Mutations in a minibinder against a Christensenella hongkongensis DUF4180 protein

A methionine on a helix of the DUF4180 domain-containing protein from Christensenella hongkongensis lies at the center of the site studied here, with tyrosines and charged residues around it. The binder is a helical minibinder of 66 residues. All structures and binding effects described below are computed, and none has been measured.

Target sequence: MDTQKLTTADGQEVIRISEDGPQIVNAQSALDLIMTVQYETGCSKLILPKKIFTEAFFSLKTGLAGEILQKFVNYQFRVAIIGDFSGYHSKSLADFIYESNKGRQVSFLPDEESALLWFQAN

Starting binder sequence: SKYAKLTPEMRRDPGALLNEMMRQAKAAADPGERQEIVDDFAPAFEEYYGEELMEAMERHVQKYFG

The predicted pose of the binder on its target:
Amino acid sequence: MDTQKLTTADGQEVIRISEDGPQIVNAQSALDLIMTVQYETGCSKLILPKKIFTEAFFSLKTGLAGEILQKFVNYQFRVAIIGDFSGYHSKSLADFIYESNKGRQVSFLPDEESALLWFQAN
Amino acid sequence: SKYAKLTPEMRRDPGALLNEMMRQAKAAADPGERQEIVDDFAPAFEEYYGEELMEAMERHVQKYFG
């Protein structure tokens, strides 16, 4: 798992994770990532690529998104998930993304630059 | 508890709890004492944050020291 420390324009530290495929596949793998990032960096602001999750994550009937994201929220992480979400046609997923993006804890954004601006604004 | 002298911050911040356990584990005299420290902290992880986080802590320790 490759981590990169980034800094917002106003000086906040954010950790960018780079992966070629799914690494967060359940609550256990989410917690393992949380532990690693917390201990190695002390930072609780994350940028995650969409592809770090399985497609099951984006099918809300699986319960996987709720379970995984709740772990991040419970451990006071703020998470920006970056990628192209326009291909998903589920109303429930669209509503979930819309409601998440209104909050300060989890956001679905198109790219790293947007994510850094989101951390700065919230 | 012999090692886990818990503070209010450790009850509301899992990072604070993890960092203190790891500080002591890294300073342990030998692997046996390291395991005693981890075992002493484990009930606090489970009580405050649940079994899943406690198990994640144990996996982290294995990876870090193994």
């Amino acid at each position: 798992m490759d981590t990169q420390k980034l800094t917002t324009a106003d000086g906040q530290e954010v950790i960018r994770i780079s992966e070629d495929g799914p690494q967060i596949v359940n609550a256990q793998s989410a917690l393992d990532l949380i532990m690693t990032v917390q201990y190695e960096t002390g930072c609780s602001k994350l940028i995650l690529p969409k592809k770090i999750f399985t497609e099951a994550f984006f099918s809300l009937k699986t319960g996987l998104a709720g379970e995984i994201l709740q772990k991040f929220v419970n451990y006071q992480f703020r998470v920006a998930i970056i990628g192209d979400f326009s291909g998903y046609h589920s109303k429930s997923l669209a509503d979930f993304i819309y409601e998440s993006n209104k909050g300060r804890q989890v956001s679905f954004l198109p790219d790293e630059e947007s994510a850094l601006l989101w951390f700065q604004a919230n | 508890s012999k090692y886990a002298k818990l503070t209010p911050e450790m009850r509301r911040d899992p990072g604070a709890l993890l960092n203190e356990m790891m500080r002591q584990a890294k300073a342990a005299a030998d692997p046996g004492e390291r395991q005693e420290i981890v075992d002493d902290f484990a009930p606090a992880f489970e009580e405050y944050y649940g079994e899943e986080l406690m198990e994640a802590m144990e996996r982290h320790v294995q990876k870090y020291f193994g």

In the starting model, binder helices 2 and 4 provide most of the contact with target Met35, Tyr39 and Tyr75. Each mutant is made from, and compared with, the parent sequence, meaning the best design up to that point. All mutations are in the binder.

(1) The mutant p.Tyr64Lys is less likely to bind, by the model. In the parent sequence, Tyr64 lies near the end of helix 4 and rests against target Tyr39. With lysine there, the model cannot place the binder reliably, so no new contacts can be described. A flexible, charged chain is probably a poor substitute for a broad ring beside another aromatic residue. Tyr64 is retained.

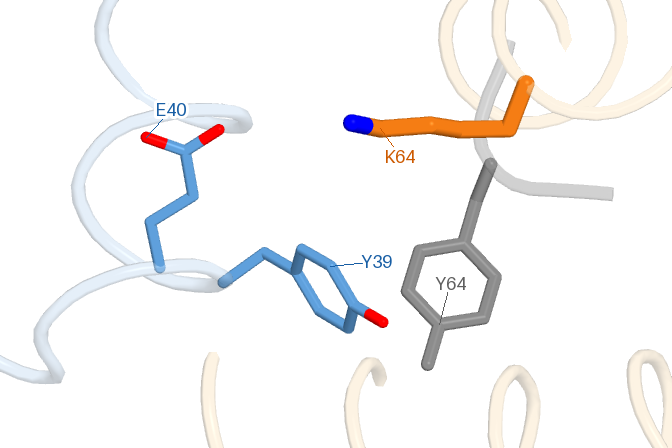
Binder p.Tyr64Lys near target Tyr39 and Glu40, with the old side chain in gray, the new one in orange and target residues in blue. The close-ups each come from a single predicted structure, whose polar contacts are dashed; some don't hold up in repeat predictions, and the text doesn't count them.

(2) The mutation p.His60Leu is computed to be highly favorable. His60, on helix 4, touches target Met35 and Tyr39; leucine keeps both contacts and also reaches Thr36. Binder Leu18 now meets target Gln38, and binder Tyr64 packs against target Glu40 and hydrogen-bonds to it, while the bond from binder Lys26 to target Tyr39 is lost. The likely explanation is that this largely nonpolar patch prefers a hydrophobic side chain to an imidazole, whose nitrogens need polar partners when buried. This mutant becomes the parent sequence.

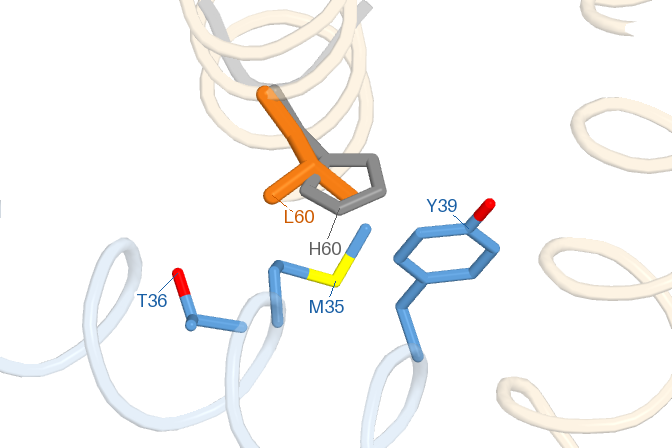
Binder p.His60Leu with target Met35, Thr36 and Tyr39.

(3) With p.Ala56Met, the design is a much poorer predicted binder. Ala56 on helix 4 sits against target Leu31, and the methionine mutant yields no dependable model of the complex. Although methionine is hydrophobic, the helices may approach too closely here to admit anything so long. Alanine stays.

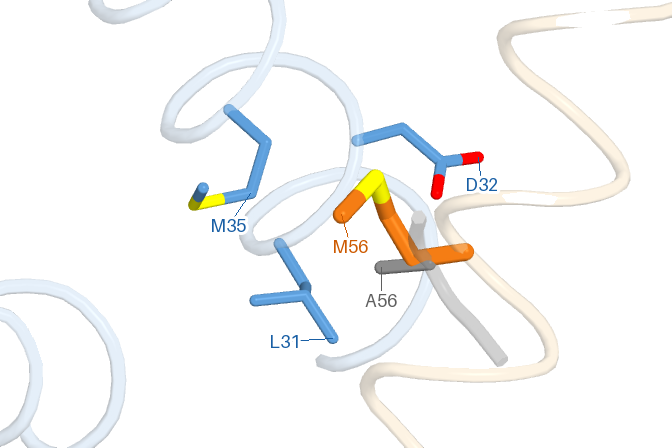
Binder p.Ala56Met beside target Leu31, Asp32 and Met35.

(4) The mutation p.Glu58Leu is predicted to be neutral. Position 58 is on helix 4, like several interface residues, but neither glutamate nor leucine makes lasting contact with the target. Exchanging a charge for a hydrophobic group presumably matters little where there is nothing to pack against. The parent sequence is unchanged.

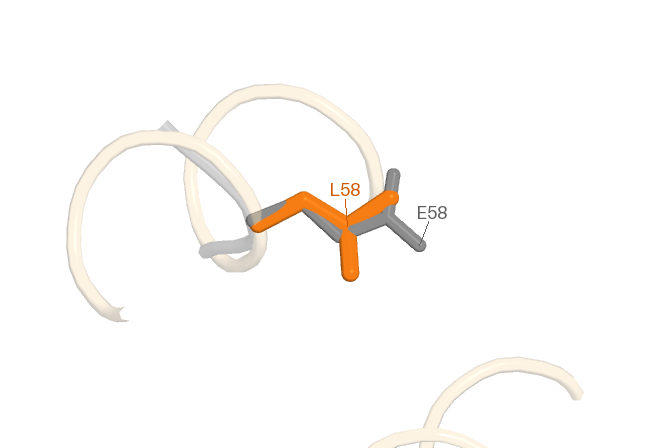
Binder p.Glu58Leu, with no target residue near enough to be drawn.

(5) Introducing p.Pro14Phe gives a better predicted binder. Pro14, on helix 2, touches target Tyr75 in the starting design but has no consistent contact in the current parent sequence. Phenylalanine reaches both Met35 and Tyr75 of the target, and the binder shifts its position. Binder Leu6, in a loop, now lies against target Tyr75 and forms backbone hydrogen bonds with Asn74 and Gln76.

Some contacts are given up: binder Leu18 leaves target Gln38, binder Leu53 leaves target Met35, and the backbone hydrogen bond between binder Tyr49 and target Tyr75 disappears. The ring plausibly covers nonpolar surface that proline is too short to reach, though the shift may also contribute. The mutation is carried forward.

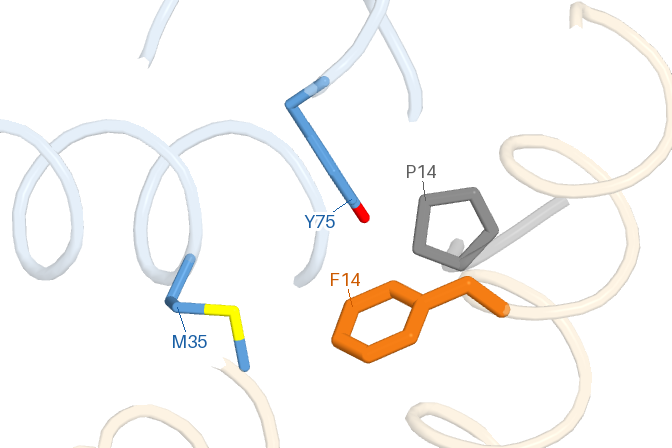
Binder p.Pro14Phe with target Met35 and Tyr75.

(6) The mutant p.Leu6Ile + p.Phe14Trp + p.Phe41Tyr is far more likely to bind, by the model. Trp14 keeps the phenylalanine's contacts with target Met35 and Tyr75 and extends to Ile34, Gln38 and Phe77. It also hydrogen-bonds to the backbone of target Tyr75 and to Gln76. Ile6 retains none of the loop contacts of Leu6, and position 41, on helix 3, stays clear of the target with either ring.

Elsewhere, binder Glu52 gains packing against target Lys71 and a hydrogen bond to Tyr75, and binder Leu18 returns to target Gln38. Binder Pro8 loses contact with target Gln76, as does binder Arg11 with target Gln38 and Ser44. An indole offers both a wide nonpolar face and a hydrogen-bond donor, which should suit this mixed pocket, but the gain cannot be assigned to one mutation when all three arrive together. All three enter the parent sequence.

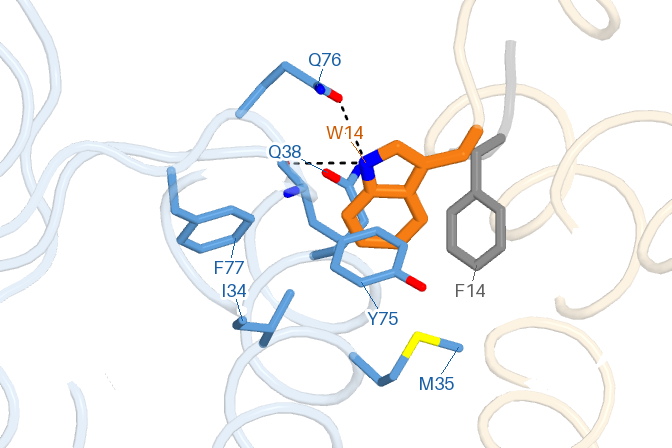
Binder p.Phe14Trp among target Ile34, Met35, Gln38, Tyr75, Gln76 and Phe77.

(7) Restoring the starting residue with p.Trp14Pro is predicted to be strongly deleterious. Proline holds none of the packing or hydrogen bonds that tryptophan makes in the pocket between target Met35 and Tyr75. Binder Ala56 also loses target Met35, and binder Lys63 its bond to target Thr36. New contacts from binder Leu18, Tyr49 and Met57 evidently do not compensate. This single mutation supports a major role for Trp14, which is kept, although it does not separate the advantage of tryptophan over phenylalanine from the other mutations in mutant 6.

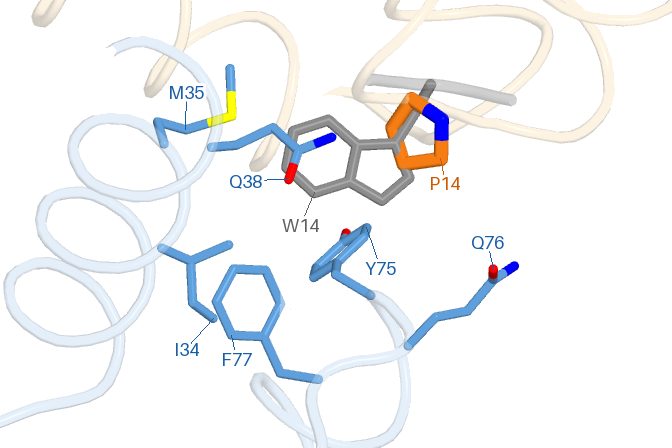
Binder p.Trp14Pro with target Ile34, Met35, Gln38, Tyr75, Gln76 and Phe77.

(8) The combination p.Leu18Phe + p.Glu52Tyr + p.Tyr64Glu is computed to be highly unfavorable. On helix 2, Phe18 keeps the leucine's contacts with target Met35 and Gln38 and adds Tyr39. On helix 4, Glu52 packs against target Leu31 and Lys71, forms a salt bridge with Lys71 and hydrogen-bonds to Tyr75, whereas Tyr52 only grazes Leu31. Glu64 still touches target Tyr39, but it puts a negative charge beside target Glu40, where tyrosine makes a hydrogen bond. The lost salt bridge and the new repulsion are both plausible causes, and their shares are unresolved. None of the three is adopted.

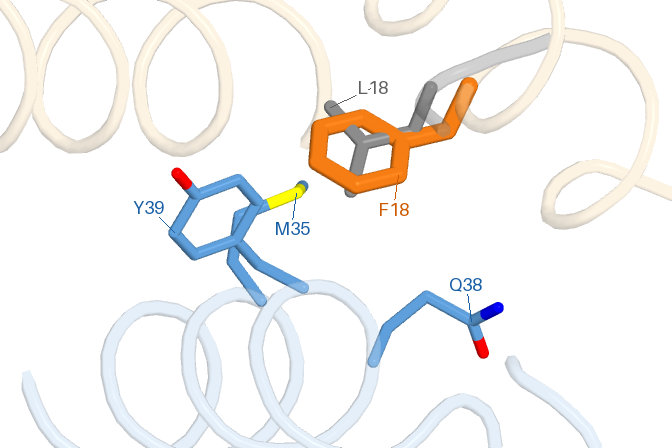
Binder p.Leu18Phe with target Met35, Gln38 and Tyr39.

(9) The mutant p.Leu60Phe is about as likely to bind as the parent sequence, by the model. Leu60 here contacts target Met35 and Tyr39, and phenylalanine touches these plus Thr36. Neighboring contacts are traded: binder Lys26 regains its hydrogen bond to target Tyr39, for example, while binder Trp14 loses its bond to target Gln76. The patch seems to accept either an aliphatic or an aromatic hydrophobe, with no reward for extra size. Leucine remains.

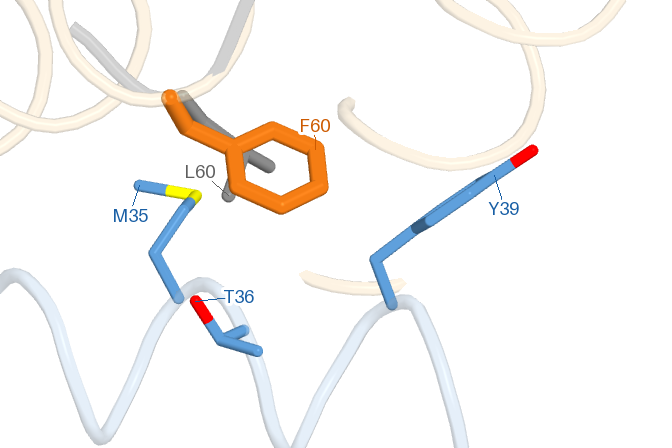
Binder p.Leu60Phe with target Met35, Thr36 and Tyr39.

(10) At the same position, p.Leu60Arg makes a far poorer predicted binder. The leucine's packing against target Met35 and Tyr39 gives way to a complex that cannot be modelled with confidence. Burying a charged guanidinium group there is probably costly, consistent with leucine and phenylalanine both faring better than the more polar histidine. The mutation is discarded.

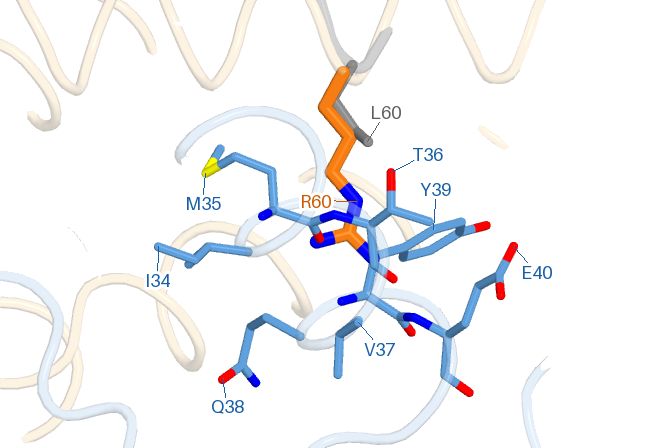
Binder p.Leu60Arg laid onto the pose of the parent sequence, with target Ile34, Met35, Thr36, Val37, Gln38, Tyr39 and Glu40.

(11) The mutation p.Arg59Val is predicted to be deleterious. Arg59, on helix 4, lies along target Gln28 and Asp32 and forms a salt bridge with the aspartate. Valine makes only marginal contact with Asp32. This polar edge of the site appears to call for both the reach and the positive charge of arginine, which stays in place.

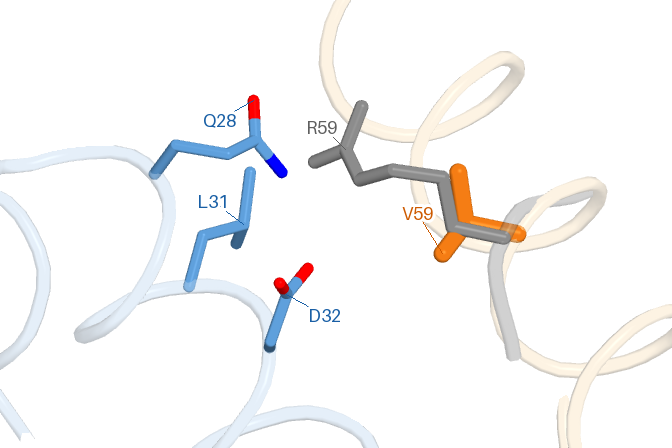
Binder p.Arg59Val near target Gln28, Leu31 and Asp32.

(12) For p.Asn19Tyr, the computed effect is neither favorable nor unfavorable. Asn19 on helix 2 only brushes target Gln38 and Tyr39, and tyrosine finds no stable contact at all. Neighboring binder Leu18 loses target Gln38 without evident cost. The position seems too peripheral for a larger ring to help, and the parent sequence keeps asparagine.

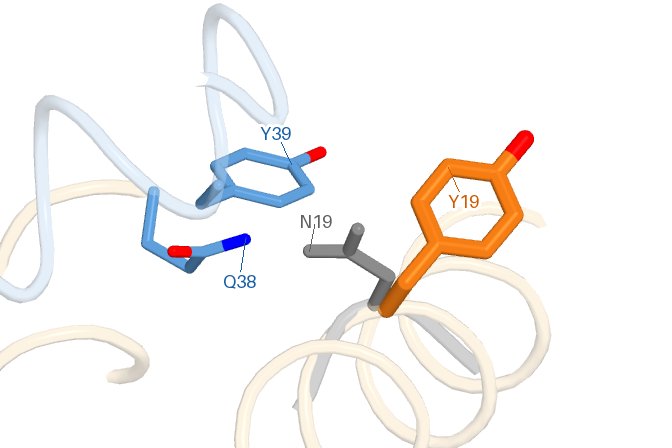
Binder p.Asn19Tyr near target Gln38 and Tyr39.

(13) By the model, p.Leu53Trp leaves the design much less likely to bind. Leu53 on helix 4 fits against target Met35 and Tyr75, and tryptophan adds Leu31 and Ile34 to these. However, binder Trp14 loses its packing against target Met35 and its bond to Gln76, and binder Ala56 separates from target Leu31. A second indole probably crowds the space that Trp14 already uses, so a residue can touch more of the target and still harm the interface as a whole. Leu53 is retained.

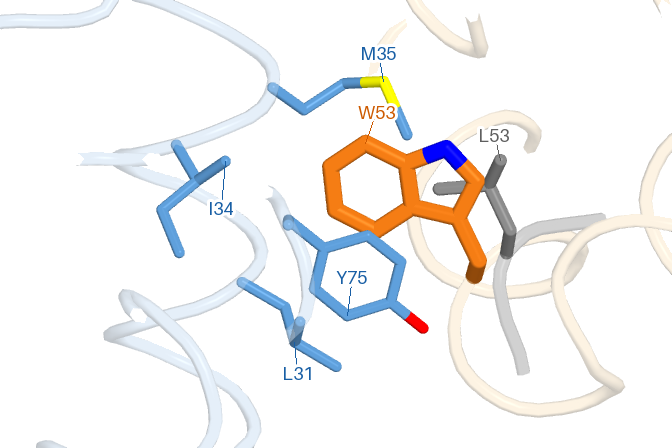
Binder p.Leu53Trp with target Leu31, Ile34, Met35 and Tyr75.

(14) A strongly deleterious effect is predicted for p.Lys63Asp. Lys63 on helix 4 hydrogen-bonds to target Thr36, while aspartate makes no persistent contact. The hydrogen bonds from binder Tyr64 to target Glu40 and from binder Trp14 to target Gln76 also disappear, although binder Leu18 and Lys26 gain contacts with target Tyr39. Aspartate may be too short to reach Thr36, and its charge may be unwelcome opposite a target helix bearing Asp32 and Glu40. Lysine is kept.

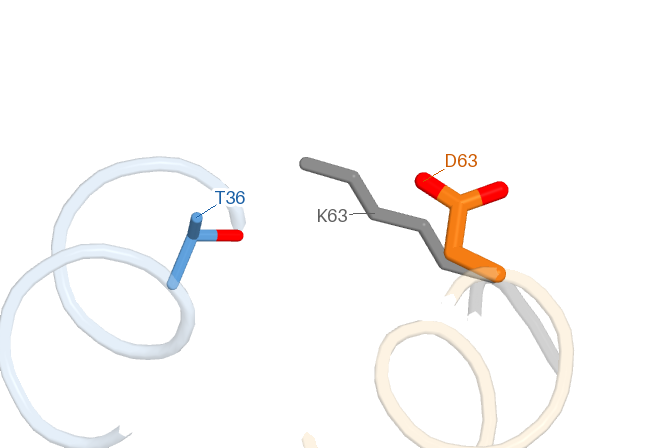
Binder p.Lys63Asp near target Thr36.

(15) The mutation p.Arg59Tyr is computed to be very unfavorable. Tyrosine still packs against target Asp32, but the arginine's salt bridge and its contact with target Gln28 are gone, and binder Glu52 no longer packs against target Lys71. Since both a small and a large uncharged residue fare worse here, the charge pair probably matters more than bulk. The parent sequence keeps Arg59.

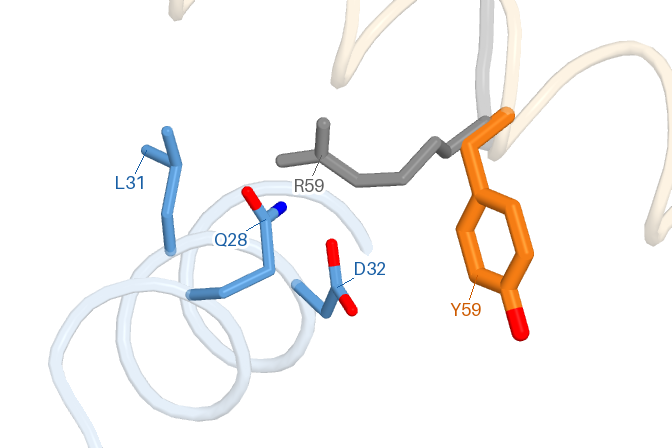
Binder p.Arg59Tyr near target Gln28, Leu31 and Asp32.

(16) The mutant p.Phe65Ser is a poorer predicted binder. Phe65, at the end of helix 4, has only glancing contact with target Tyr39, and serine has no steady contact. Binder Lys26 gains packing and a hydrogen bond with that tyrosine. These contacts do not account for the decline; the phenylalanine may instead support the binder's own fold. The mutation is not adopted.

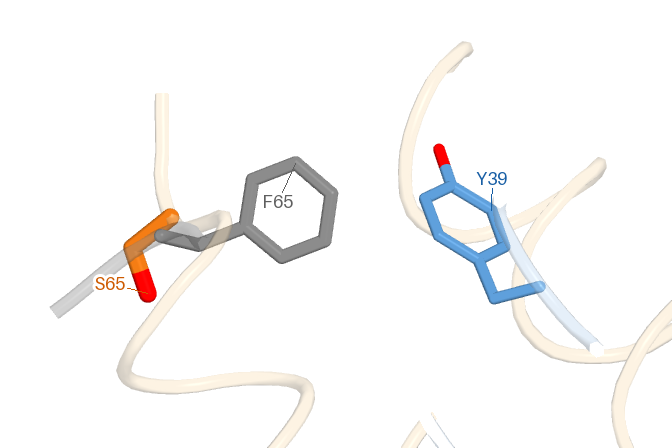
Binder p.Phe65Ser near target Tyr39.

The best design overall is mutant 6, which differs from the start by p.Leu6Ile + p.Pro14Trp + p.Phe41Tyr + p.His60Leu. It is a far better predicted binder than the starting design, and its interface is modelled with confidence.

Final binder sequence: SKYAKITPEMRRDWGALLNEMMRQAKAAADPGERQEIVDDYAPAFEEYYGEELMEAMERLVQKYFG

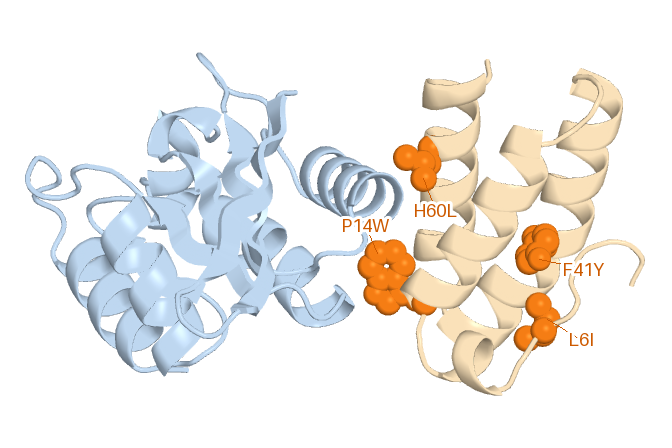
The final complex, with the target in pale blue, the binder in pale orange and the side chains that differ from the start as orange spheres.

The predictions favor a closely fitted hydrophobic core around target Met35. Binder position 14 does best with a large aromatic residue, with tryptophan in the final design filling the pocket lined by target Ile34, Met35, Gln38, Tyr75 and Phe77. Position 60 suits leucine or phenylalanine against target Met35 and Tyr39, while position 53 favors leucine and position 56 a small residue such as alanine. Binder Leu18 and Met22 complete the packing, though neither is tested alone.

At the rim, the predictions favor complementary polar groups: binder Arg59 for target Asp32, Lys63 for target Thr36, and Tyr64 for target Tyr39 and Glu40. Binder Glu52 pairs with target Lys71, although it is changed only in combination, and Phe65 is worth keeping despite its slight contact. The changes to avoid, by the model, are proline at 14, added bulk at 53 or 56, histidine or arginine at 60, loss of the positive charge at 59 or 63, and a charged residue in place of Tyr64. The hydrophobic or aromatic replacements tried at peripheral positions 19 and 58 bring no predicted benefit.